# Designing a nanobody against a GntR family regulator

The target is a bacterial transcriptional regulator of the GntR family.

Target sequence: MPFYRQIVDQIAALVRTGQLRAGDQLPSYRDLAGQVLVSLITVRRAYAELQSAGLVVRKQGRGTFVADTVTTASRAALRKQGKAALRAALDQARGLGLSAQELAPIVRALLTELENEQ

Starting nanobody, numbered sequentially along the chain: QVQLVESGGGLVQAGGSLRLSCTASGRTSNIVTSAWFRQAPGKERDRVSAIDLAGGSPWYHDSVKGRFTISRDNAKNTVYLQMNSLKPEDTAVYYCAALVHERGGKIKFKYYWGQGTQVTVSS

A model of the two together, with the target as the first chain:
Amino acid sequence: MPFYRQIVDQIAALVRTGQLRAGDQLPSYRDLAGQVLVSLITVRRAYAELQSAGLVVRKQGRGTFVADTVTTASRAALRKQGKAALRAALDQARGLGLSAQELAPIVRALLTELENEQ
Amino acid sequence: QVQLVESGGGLVQAGGSLRLSCTASGRTSNIVTSAWFRQAPGKERDRVSAIDLAGGSPWYHDSVKGRFTISRDNAKNTVYLQMNSLKPEDTAVYYCAALVHERGGKIKFKYYWGQGTQVTVSS
């Protein structure tokens, strides 16, 4: 896998998870190259791929921004992946002898903790 | 804001193996990519391998493909570099690096670095 693909995939993941929001400004080509320690050519290719995928837009004279029309088109995939991860953890807890009835309040408490860790 | 601690370096004969470890602490939730770099005397620091947070396909420099394996234990915030079939050309200081995204007024990315661990491969 070419290295510019890791850059594309990481920025795309940040957009899909909401860590980068519509309208957020990404670094300039030169700034990102210095920040990530790659060539300008690598950054140009990564940003072109993100633009072709509809994840970012270049606003001439103003920079590169997360696209306003960014969809969570991969939301179904993220939900499936998250469900699989949670199922594996629940299966492990069931292997310890915890019933679904016992697990329900534990999961609820954990979700509350995650919400408060902002 | 992110601190990285490497271990596992040392002296080994050609053909041998070493496993490097890098444990992250601090604001680790913002780490996007973990990587290993190396710097031989008189050379620039070069990226050796990188792995993303989701454990997708790792990247390897061509000079180490098939010999080095990067892996991540998310529960321990630790990244490993398994180095097999070591050659004298692998002699370098190895640096653990974490690429972090930081929010301010604008989005930016920054590498945090470990102190480095010496790997010496004798013939």

Every structure and binding change described here is a computer prediction, not a measurement.

## The base of CDR3 and the CDR2 loop

The nanobody's Y111, in CDR3, rests against the target's V36 and L37. What is the expected effect of Y111M? Probably much weaker binding. The model finds no reliable placement for the variant, so there are no new contacts to inspect. A flexible methionine may be a poor substitute for a broad, rigid ring against these hydrophobic residues.

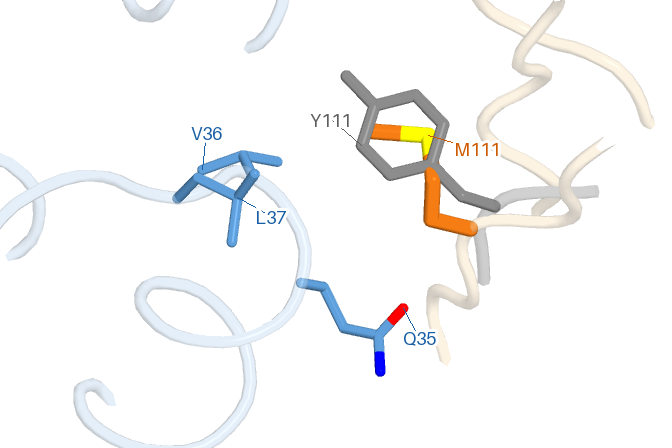
Y111M beside target Q35, V36 and L37, with the old side chain in gray, the new one in orange and target residues in blue. Only one of the repeated predictions is pictured each time, with dashes for its possible hydrogen bonds; the text goes by what most predictions agree on, which may be fewer bonds.

The nanobody's L53, in CDR2, only grazes target Q10, while F109, in CDR3, lies against target L14, P27 and L32 and hydrogen-bonds through its backbone to Q35. Is L53F/F109N an upgrade or a downgrade? A large predicted downgrade, with no dependable binding geometry. A small polar amide seems ill suited to the hydrophobic site of F109, although L53F could share the blame.

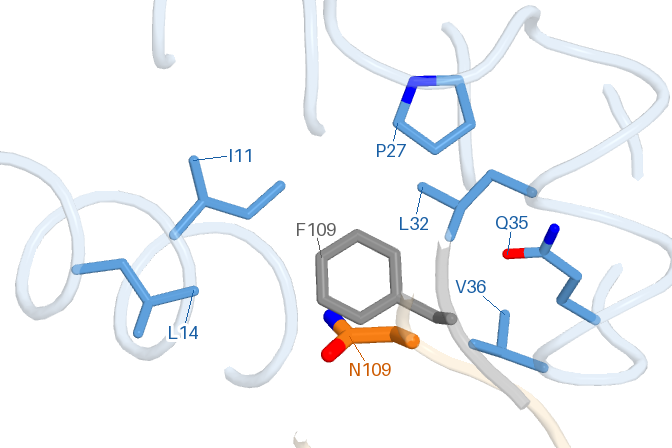
F109N with target I11, L14, P27, L32, Q35 and V36.

The backbone of the nanobody's S57, in CDR2, hydrogen-bonds to target Q6, and Y111 covers target V36 and L37. Does binding go up, go down or stay flat after S57F/Y111I? Sharply down, by prediction, and the variant cannot be placed with confidence. Losing the ring at 111 again is a plausible cause, but the added bulk at 57 may also matter.

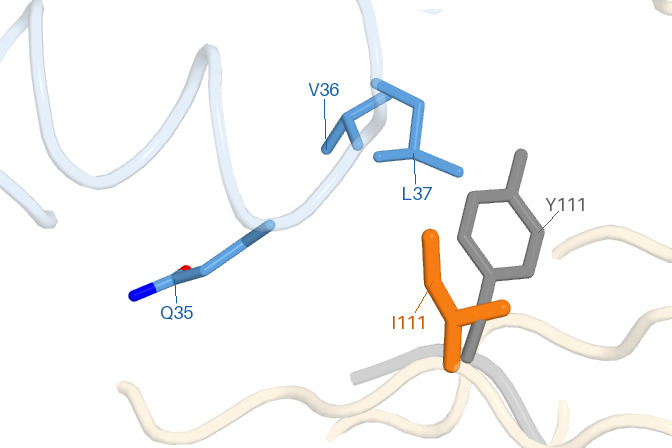
Y111I, laid onto the earlier design's pose, near target Q35, V36 and L37.

In CDR2, L53 and P58 only brush target Q10 and Q6, respectively. Is L53D/P58I likely to hurt the interaction? No, it probably stays about the same, and the parent sequence is retained. D53 makes no lasting contact, and I58 skims target M1 and Q6. Both positions seem too peripheral for these mutations to matter.

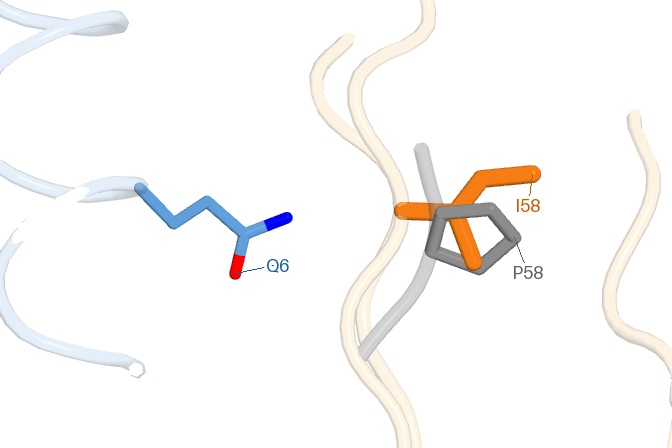
P58I next to target Q6.

The nanobody's D52, in CDR2, sits against target Q10, and F109 against target L14, P27 and L32. Does D52M/F109L impair binding? Yes, predicted binding is severely impaired, and no convincing complex emerges. Leucine may be too small to fill the phenylalanine's place, or methionine may suit the polar surroundings of 52 poorly. This pair cannot separate the two explanations.

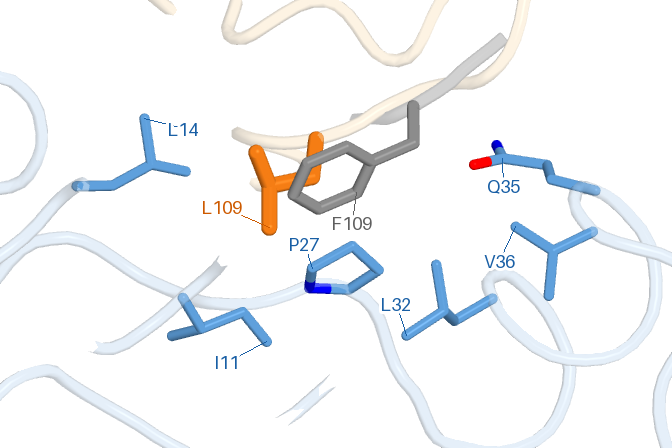
F109L among target I11, L14, P27, L32, Q35 and V36.

## The middle of CDR3 and the CDR1 loop

G105, in CDR3, has no persistent contact with the target. What should we expect from G105P? Probably improved binding, so this variant becomes the parent sequence. The proline has no steady contact either, so contacts do not explain the gain. It may stiffen the loop in a shape that suits the target.

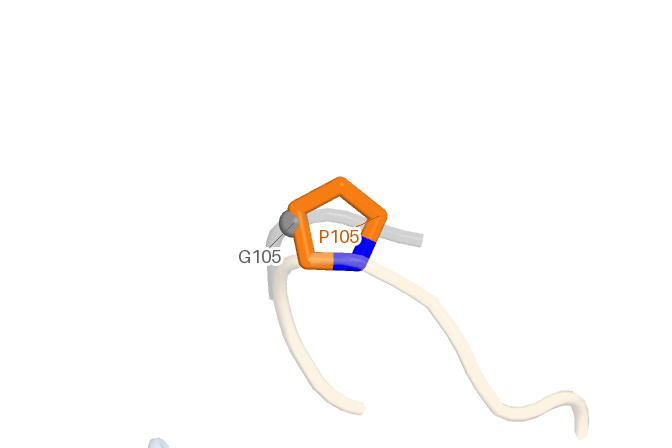
G105P, with no target residue close enough to be drawn.

The nanobody's S29, in CDR1, lightly touches target Q19, and L99, in CDR3, leans on target V36. Would S29Y/L99F be a step up or a step down? A long step down in predicted binding. Y29 lies against target E117 and Q118 and hydrogen-bonds to their backbone, while F99 reaches target Q10 as well as V36. Elsewhere, F109 gains target I11, but the nanobody loses hydrogen bonds from R47 to target L37 and from A50 to target Q6, along with H101's contact with target L20. One or both new rings may push the nanobody out of its seat.

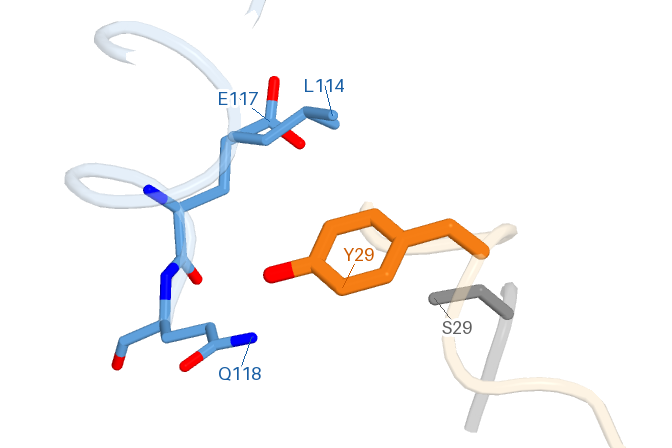
S29Y with target L114, E117 and Q118.

In the current parent sequence, H101 of CDR3 touches target L20. Is binding up, down or flat after H101Y? Up, the model predicts, and the mutation is carried forward. Y101 contacts both target L14 and L20 and hydrogen-bonds to Q19, although the nanobody's I107 loses touch with target P27. Tyrosine probably suits this spot because it offers a larger ring to the leucines and a polar group to the glutamine.

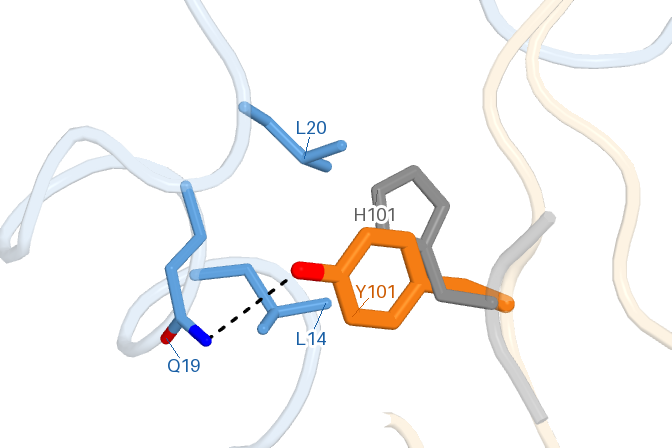
H101Y alongside target L14, Q19 and L20.

## Around the target's glutamines

The nanobody's D52 rests on Q10, in a target helix. Would D52N be likely to harm the interaction? No, it should help, and it joins the parent sequence. N52 lies against target Q6 and Q10 and hydrogen-bonds to both the side chain and backbone of Q6, while the nanobody's A50 gives up its bond to that residue. Asparagine keeps the size of aspartate but can donate hydrogen bonds, and removing a negative charge near target D9 may help too.

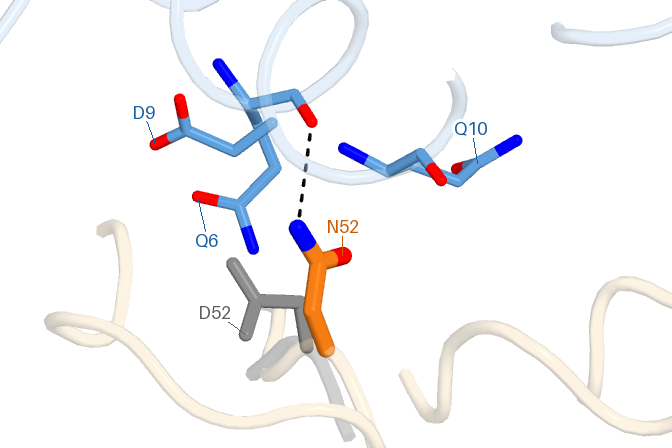
D52N with target Q6, D9 and Q10.

The nanobody's T33, beside CDR1's V32, hydrogen-bonds to target Q10. In CDR3, I107 touches target L20, D24 and L26 and pairs backbone to backbone with Q25. Does T33S/I107V weaken binding? No, predicted binding improves, and both mutations are kept. S33 now simply touches target Q10, and N52 moves its bond from the side chain of Q6 to Q10. V107 keeps the backbone pairing and contacts target L20, Q25 and L26. The nanobody's R103 trades a hydrogen bond to target Q19 for contact with L20, and V32 leaves Q10. Slightly smaller side chains may let the loops settle better, but neither mutation can be credited alone.

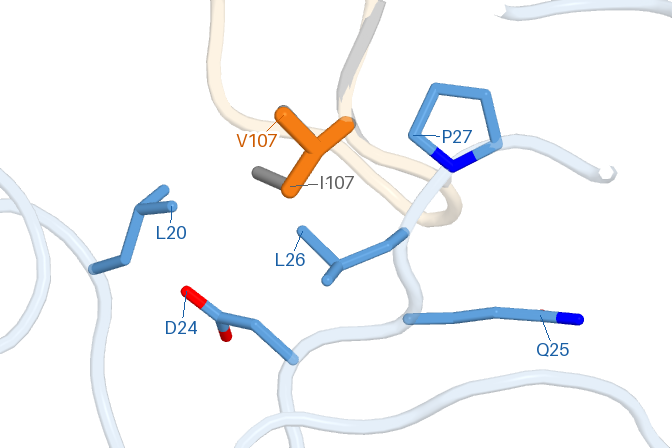
I107V beside target L20, D24, Q25, L26 and P27.

## Along the flanks of CDR3 and CDR2

The nanobody's Y111 still covers target V36 and L37. What outcome is expected for Y111R? Probably a large loss of binding. R111 touches the same residues and even hydrogen-bonds to the backbone of target Q35 and V36. However, the nanobody's L99 and F109 both lose target V36, and R103 loses L20. Together with the methionine and isoleucine variants, this suggests that the tyrosine ring supports the surrounding hydrophobic packing in a way that extra hydrogen bonds cannot replace.

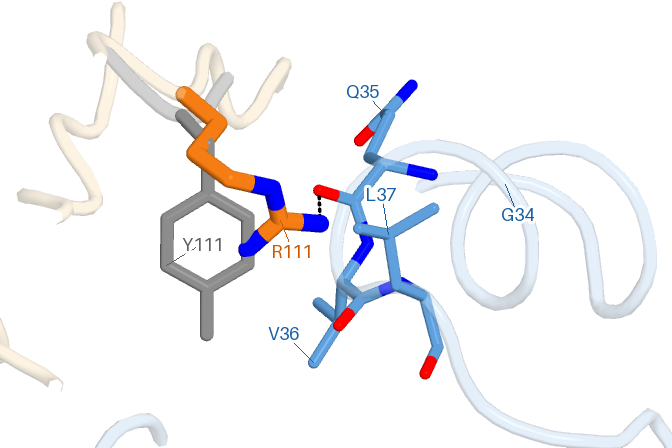
Y111R with target G34, Q35, V36 and L37.

K106, in CDR3, runs along target Q25, L26 and P27. Is K106T an upgrade or a downgrade? Neither: the prediction is a sideways move, so lysine stays. T106 touches only target Q25, which the nanobody's V107 no longer rests against. The lysine's longer reach apparently adds little.

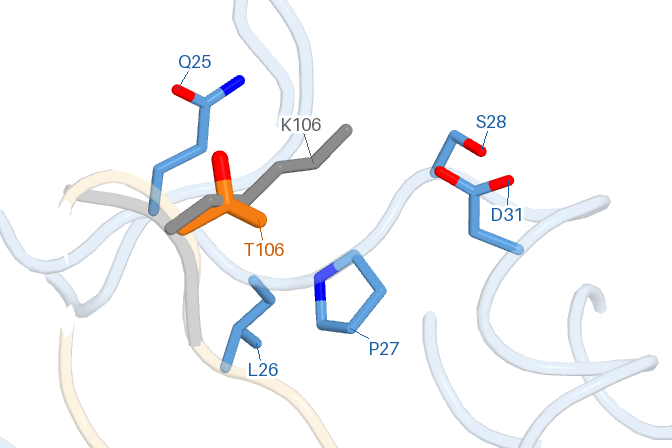
K106T near target Q25, L26, P27, S28 and D31.

The nanobody's P58 makes only glancing contact with target Q6. Will binding rise, fall or hold after P58K? It is predicted to hold, and the parent sequence is unchanged. K58 skims target M1 and Q6, while the nanobody's S57 gains a hydrogen bond to Q6 and K106 loses target L26. As with isoleucine, the side chain at 58 seems to lie too far out to count.

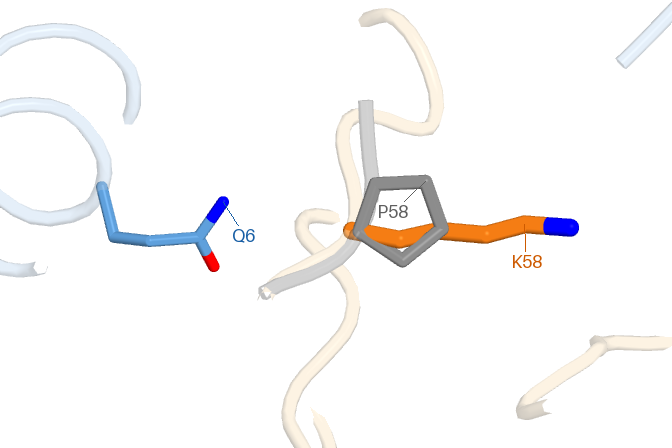
P58K next to target Q6.

W59, in CDR2, lies against target F3 and Q6 and hydrogen-bonds to the backbone of M1. Is W59V likely to hurt the interaction? Yes, it probably does, so tryptophan stays. V59 touches all three target residues but loses the bond to M1. Around target Q6, the nanobody's S57 loses a backbone bond, A50 regains one and N52 adds a contact. Valine has neither the indole's broad face nor its hydrogen-bond donor, which likely accounts for the drop.

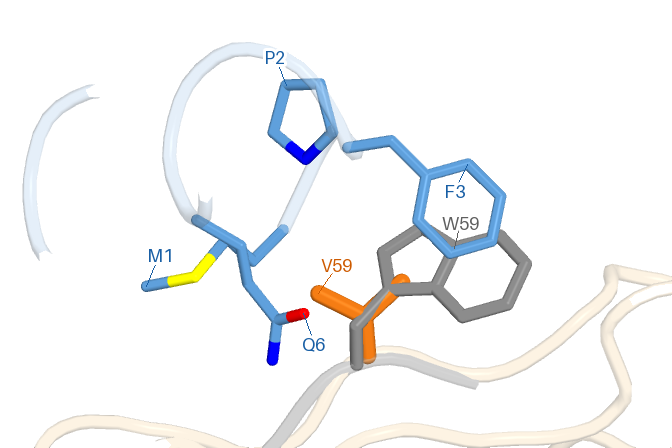
W59V with target M1, P2, F3 and Q6.

K110, in CDR3, makes no sustained contact with the target. Does K110E impair binding? No, predicted binding is left essentially intact, and the parent sequence stands. E110 has no steady contact either, which probably explains why reversing the charge matters so little.

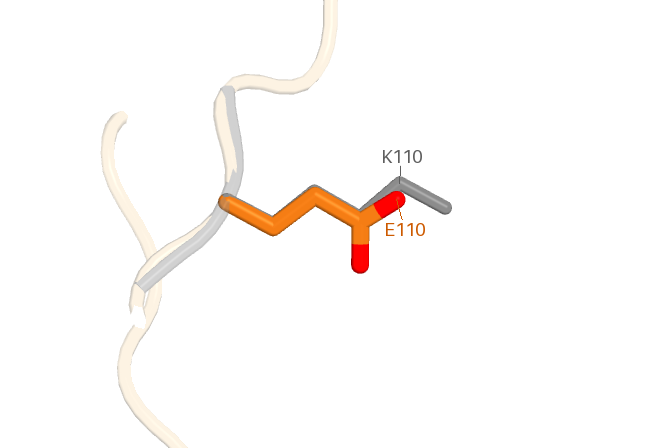
K110E, with no target residue near enough to be drawn.

## The resulting design

The best design carries T33S/D52N/H101Y/G105P/I107V. Its modelled interface is confident, and its predicted binding is far better than that of the starting nanobody.

Its sequence: QVQLVESGGGLVQAGGSLRLSCTASGRTSNIVSSAWFRQAPGKERDRVSAINLAGGSPWYHDSVKGRFTISRDNAKNTVYLQMNSLKPEDTAVYYCAALVYERGPKVKFKYYWGQGTQVTVSS

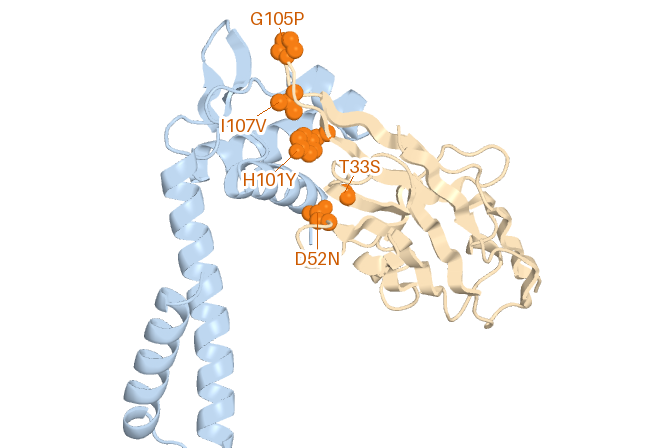
The whole final complex, with the target in pale blue, the nanobody in pale orange and side chains that differ from the start as orange spheres.

## What this target wants from a binder

The predictions favor aromatic rings on the target's hydrophobic surfaces: Y111 over V36 and L37, Y101 across L14 and L20 with a bond to Q19, and W59 against F3. They also appear to favor F109 among target I11, L14, P27, L32 and V36, though it is only ever changed alongside another residue. The nanobody's L99 and framework residues F37, R47 and W113 complete the cover of target V36 and L37.

Near target Q6 and Q10, the model prefers a small neutral amide at binder position 52. It also favors proline at 105 and the combination of S33 and V107, with the latter's backbone paired to target Q25. The nanobody's R103 forms a salt bridge to target D24, but its importance is untested.

Binder positions 58, 106 and 110 tolerate the mutations tried, as does 53 when given aspartate, without any predicted gain. The predictions argue against replacing the rings at 59, 109 or 111 with non-aromatic side chains, and against adding rings at 29 and 99 together. New contacts seem to be worth little when they come at the expense of the existing hydrophobic packing.